The target is the ribonuclease P protein component from a Spirochaetaceae bacterium.

Target sequence: MRRSLTRHERLRGRQDIENVFHRGSAYRCRGLAMKCSENGLTWSRVLVVSPRSVGKAVRRNRLRRIGKEIFRTIKYAVCDGYDFVFVVYPGDYSFGARRQQFIRVLSDANLLTIL

Starting antibody Fv, with heavy (HC) and light (LC) chains each numbered sequentially: VH: QVQLPESGPRLVKPSETLSLTCSVSGESDFDGESAATWIRQHPGKGLEWIGNIVNKDLIGYSPSLKTRLTISIDTSKNQFYLRLNSATAADTAVYYCARLTRIRDSSGFNVWVMGVWGQGTTVTVSS VL: DIVMTQSPLSLPVTPGEPASISCRSSQSLDASNGLRRLDWYLQKPGQSPQLLIYLASNRFSGVPDRFSGSGSGTYFTLKISRVEAEDVGVYYCMQRLQQPHTFGQGTKVEIK

All structures and outcomes here are computed rather than measured, with each effect judged by comparing predicted interfaces.

## HC S107F

What happens when HC S107F puts an aromatic ring in CDR-H3? Predicted binding is weaker. The model cannot settle on a placement for either the starting design or this variant, so there are no contacts to explain the drop. The starting design remains the incumbent.

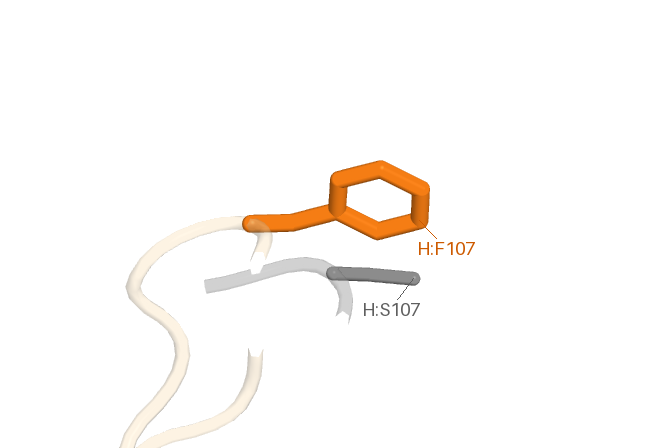
HC S107F, with the old binder laid onto the new pose, the old side chain gray and the new one orange; target residues, blue in close-ups, are too distant to appear. Only one of the repeated predictions is pictured each time, with dashes for its possible hydrogen bonds; only those that persist from model to model count as bonds in the text.

## HC E33N and N55D

What if HC E33N removes a negative charge from CDR-H1 while HC N55D adds one to CDR-H2? Computed binding goes up sharply, and the antibody now has a well-defined placement. HC N33 rests against the target's Y76, while HC D55 hydrogen-bonds to that tyrosine and forms a salt bridge with target R99. An acid facing an arginine is a plausible source of the gain, though neither change is tested alone. This variant becomes the incumbent.

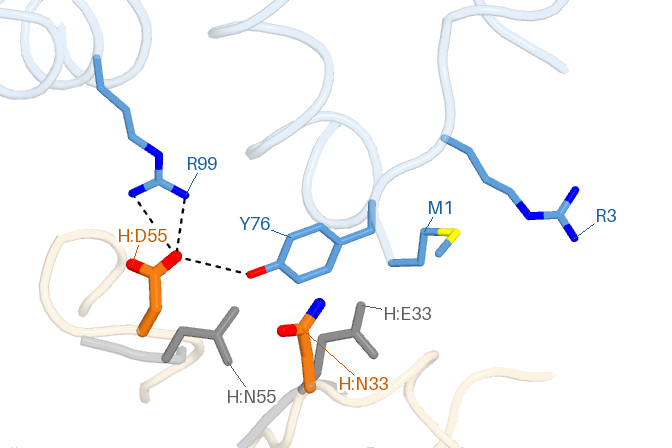
HC E33N and N55D with target residues M1, R3, Y76 and R99.

## LC N33E and H101V

How does the design respond to LC N33E in CDR-L1 and LC H101V in CDR-L3? It is less likely to bind, by the model. LC N33 hydrogen-bonds to the backbone of target D80 and lies against target Y82, whereas the glutamate sits near target E38, where like charges probably repel. LC V101 touches target L115 but cannot make the histidine's hydrogen bond to its backbone. Among other shifts, HC D55 loses its salt bridge. Neither change is kept.

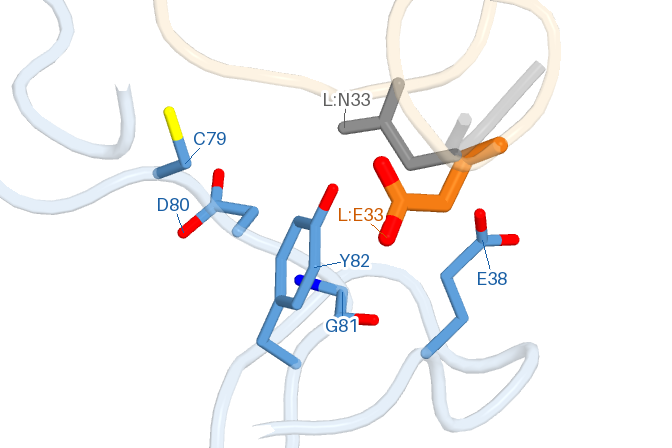
LC N33E with target residues E38, D80 and Y82.

## HC V54G and LC R37S

What comes of shortening two side chains, with HC V54G in CDR-H2 and LC R37S in CDR-L1? The pair is predicted to weaken binding. In the incumbent, HC V54 sits against the target's Y76 and I114, and LC R37 against its T113. Neither replacement keeps a consistent contact, and the antibody docks differently. Lost packing at either site could be responsible, and the incumbent stands.

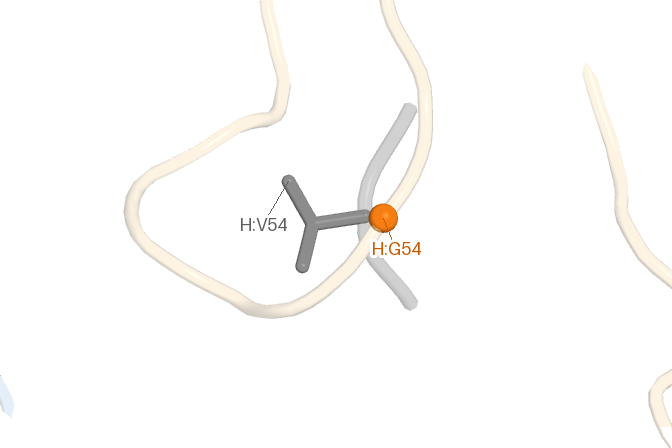
HC V54G, with the old binder laid onto the new pose and no target residue near enough to draw.

## HC D57N

Does charge matter when HC D57N turns a CDR-H2 acid into its amide? Computed binding falls steeply. HC D57 forms a salt bridge with target R99 and a hydrogen bond with target Q100, but the asparagine only grazes R99. LC R37 also loses contact with target T113. Since the two side chains are almost the same size, the charge is probably what counts. The aspartate stays.

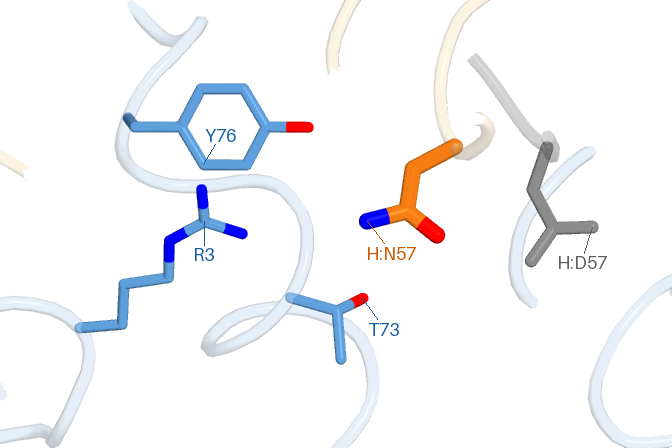
HC D57N, with the old binder laid onto the new pose, and target residues R3, T73 and Y76.

## HC N52L and L58R

How do HC N52L and L58R fare together in CDR-H2? Predicted binding is far weaker. In the incumbent, HC N52 hydrogen-bonds to the backbone of target I114, and HC L58 nestles among the target's I103, L112 and L115. The variant has no reliable placement. A leucine side chain cannot make that hydrogen bond, and arginine brings charge to a greasy patch, so either could be at fault. Both are discarded.

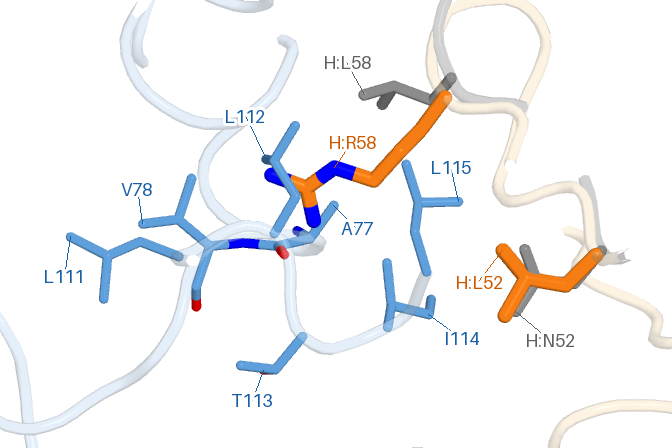
HC N52L and L58R laid onto the earlier design's pose, with target residues including L112, I114 and L115.

## HC L58K

And what does HC L58K do alone? It is predicted to be very harmful, and again the model finds no dependable placement. With HC N52 untouched, the loss traces to replacing the leucine. Burying a charged amine against the target's I103, L112 and L115 would be costly, an explanation that also fits the arginine variant. HC L58 is retained.

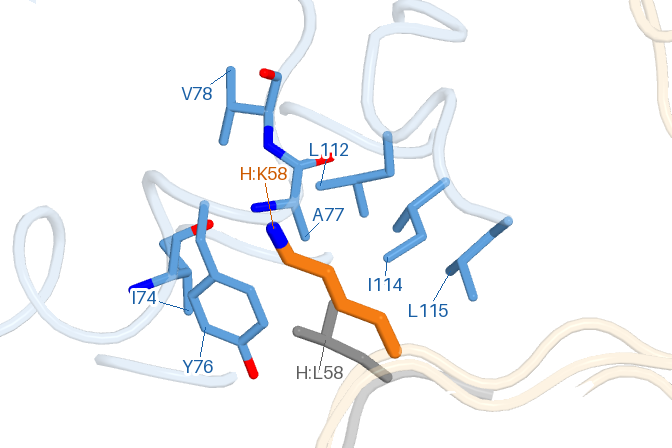
HC L58K laid onto the earlier design's pose, with target residues including Y76, L112, I114 and L115.

## HC W112L

What is the effect of HC W112L, which puts a smaller hydrophobic residue in CDR-H3? The variant is much less likely to bind, by the model. The tryptophan lies against the target's Y76 and I114 and hydrogen-bonds to the Y76 backbone. With leucine, the docking becomes uncertain. Hydrophobicity alone seems insufficient here, as leucine has neither the broad ring nor its hydrogen-bond donor. The incumbent holds.

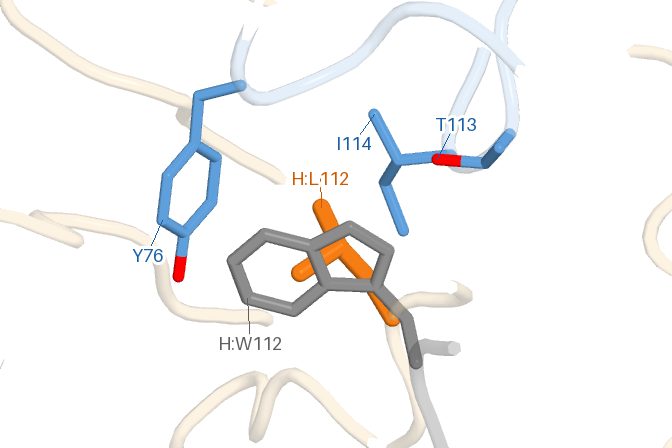
HC W112L with target residues Y76, T113 and I114.

## HC F109L and W112E

What about pairing HC F109L with HC W112E in the same loop? Computed binding goes down. HC L109 keeps the phenylalanine's contacts with target T42 and D80, while HC E112 still touches target I114 but loses Y76. That points toward the missing tryptophan without isolating it. The contacts do not explain why this pair costs less than HC W112L alone. Neither change carries forward.

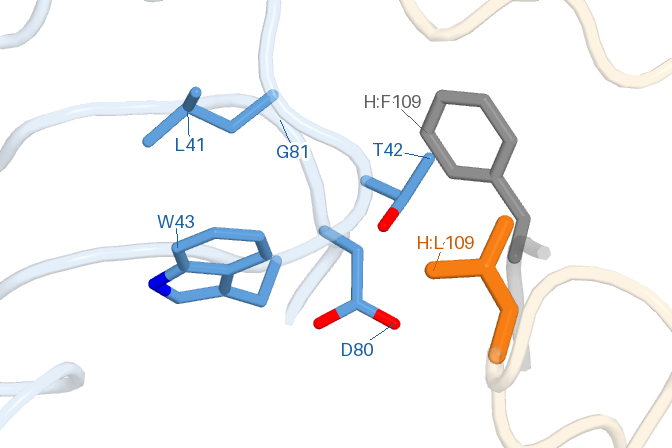
HC F109L with target residues including T42, W43 and D80.

## HC V54L

What does one extra carbon do, with HC V54L in CDR-H2? It is predicted to strengthen binding. Leucine keeps the valine's contacts with target Y76 and I114 and also reaches A77, while nearby HC L58 gains contact with target Y76. The light chain's hold on the target's tail shifts, with some contacts lost. A longer nonpolar side chain seems to fill this spot better, consistent with the poorer result for the glycine-containing variant. This is the new incumbent.

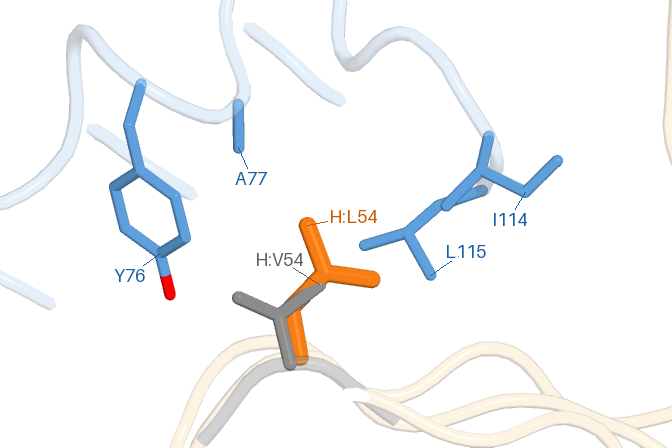
HC V54L with target residues Y76, A77, I114 and L115.

## HC N33F and LC N33V

What if HC N33F and LC N33V make an asparagine in each chain's first CDR hydrophobic? Predicted binding is much weaker. HC N33 rests on target Y76, but the phenylalanine merely brushes target R3. The valine gives up LC N33's hydrogen bonds to target D80 and Y82, and LC L97 loses its backbone hydrogen bond to target N110. Both variants that replace LC N33 fare poorly, suggesting that its small amide matters, although each includes a second change. The asparagines stay.

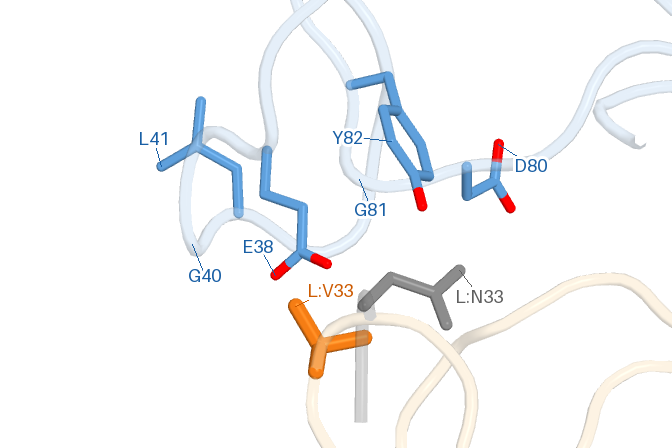
LC N33V with target residues including E38, D80 and Y82.

## LC D30L and A31Q

Do LC D30L and A31Q in CDR-L1 make a difference? Together they are predicted to be helpful. Neither original residue has a lasting contact with the target, nor does LC L30, and LC Q31 only skims the target's C79, Y82, N110 and L111. Elsewhere, LC R37 gains a hydrogen bond to target T113 as LC H101 loses one to the backbone of target I114. These contacts offer no clear explanation, and the effect may be indirect. Both changes join the incumbent.

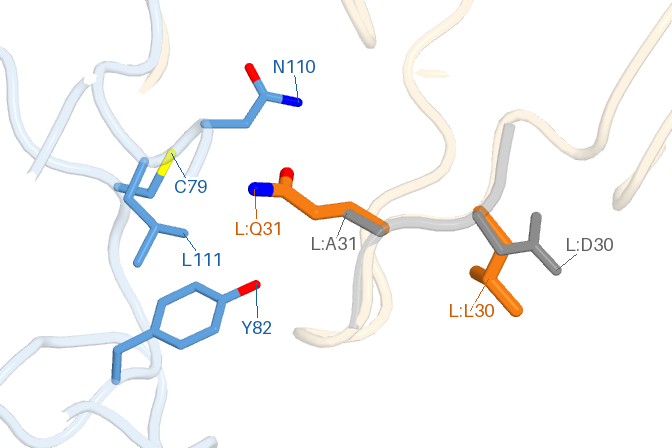
LC D30L and A31Q with target residues C79, Y82, N110 and L111.

## HC G32D and S107K

What follows from adding two charges, with HC G32D in CDR-H1 and HC S107K in CDR-H3? Computed binding stays about level. HC D32 newly touches target M1 and hydrogen-bonds to its backbone, while HC K107, like the serine, hardly reaches target T42. LC R37 loses its hydrogen bond to target T113, which may offset the gain. The incumbent is unchanged.

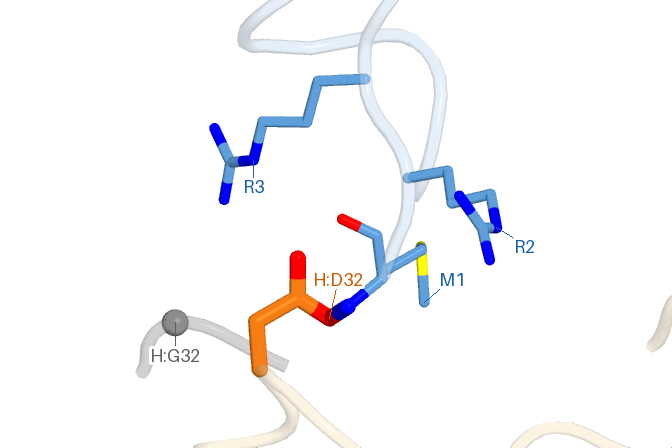
HC G32D, with the old binder laid onto the new pose, and target residues M1, R2 and R3.

## HC G32D and M114I

How does HC G32D do when its partner is HC M114I in CDR-H3? The pair is predicted to be harmless, with no clear benefit. Neither position holds a contact with the target before or after, so the aspartate's earlier bond to target M1 looks unreliable. HC L54 and LC H101 pick up contacts to no evident effect, and the variant is set aside.

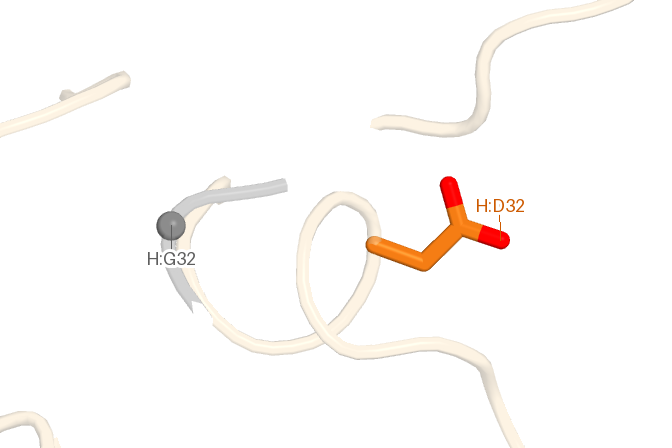
HC G32D, with the old binder laid onto the new pose and no target residue within drawing range.

## LC Q99T

Does the shorter side chain of LC Q99T alter anything in CDR-L3? Predicted binding is about the same. Threonine sits against target L115 just as glutamine does, and LC H101 adds a contact with target I114. Either polar side chain appears adequate here, and the incumbent keeps its glutamine.

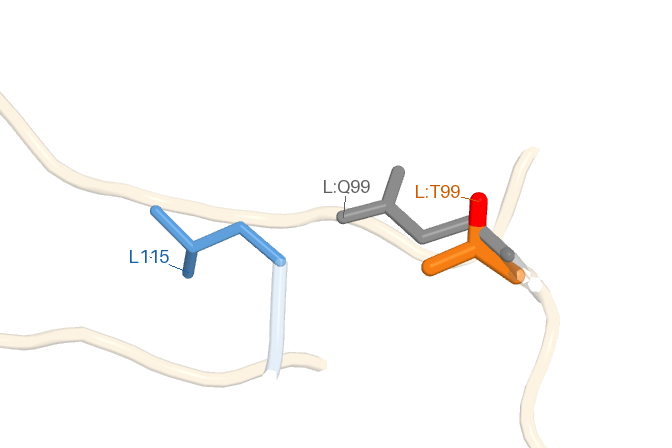
LC Q99T with target residue L115.

## HC F109N

What happens when HC F109N trades a CDR-H3 ring for a small amide? Computed binding drops heavily. Phenylalanine presses against target T42 and D80, which asparagine scarcely reaches. LC N33 also loses its hold on target Y82, and LC R37 its hydrogen bond to target T113. Since leucine preserves the local contacts in an earlier variant, nonpolar bulk may be what this position needs. The change is dropped.

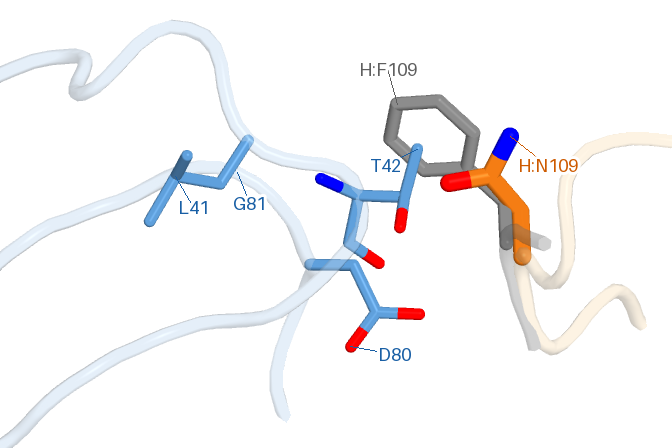
HC F109N with target residues L41, T42, D80 and G81.

## What this target wants

The best design carries HC E33N, V54L and N55D with LC D30L and A31Q. Its interface is modelled with confidence, and its predicted binding is far stronger than the starting design's.

Final sequence: VH: QVQLPESGPRLVKPSETLSLTCSVSGESDFDGNSAATWIRQHPGKGLEWIGNILDKDLIGYSPSLKTRLTISIDTSKNQFYLRLNSATAADTAVYYCARLTRIRDSSGFNVWVMGVWGQGTTVTVSS VL: DIVMTQSPLSLPVTPGEPASISCRSSQSLLQSNGLRRLDWYLQKPGQSPQLLIYLASNRFSGVPDRFSGSGSGTYFTLKISRVEAEDVGVYYCMQRLQQPHTFGQGTKVEIK

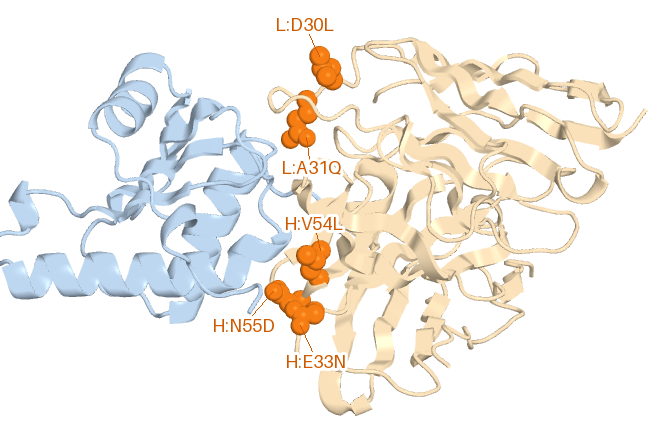
The whole final complex, with the target pale blue, the binder pale orange and side chains that differ from the start as orange spheres.

The predictions favor a hydrophobic core against the target's Y76, A77 and I103 and its tail from L112 to L115. Leucines at HC 54 and 58 suit this surface, and HC L100 adds contact with target I114. Tryptophan at HC 112 supplies both a broad ring and a hydrogen bond. A bulky nonpolar residue at HC 109, with phenylalanine the best supported, covers target T42 and D80.

Around that core, the model prefers specific polar partners. Aspartates at HC 55 and 57 pair with target R99. Asparagines at HC 33 and 52 hydrogen-bond to target R2 and the target's I114 backbone, respectively. LC S32 and N33 engage the target's E38, D80 and Y82 patch, while LC R37 bonds to target T113. HC 32, HC 114 and LC 99 appear tolerant of the changes tried.

Single changes argue most clearly against putting a positive charge at HC 58, neutralizing HC D57, shrinking HC W112 or making HC 109 small and polar. Paired changes suggest, less firmly, that predicted binding also suffers from removing the side chain at HC 54, placing an acid beside target E38 or replacing the interface asparagines with hydrophobic residues.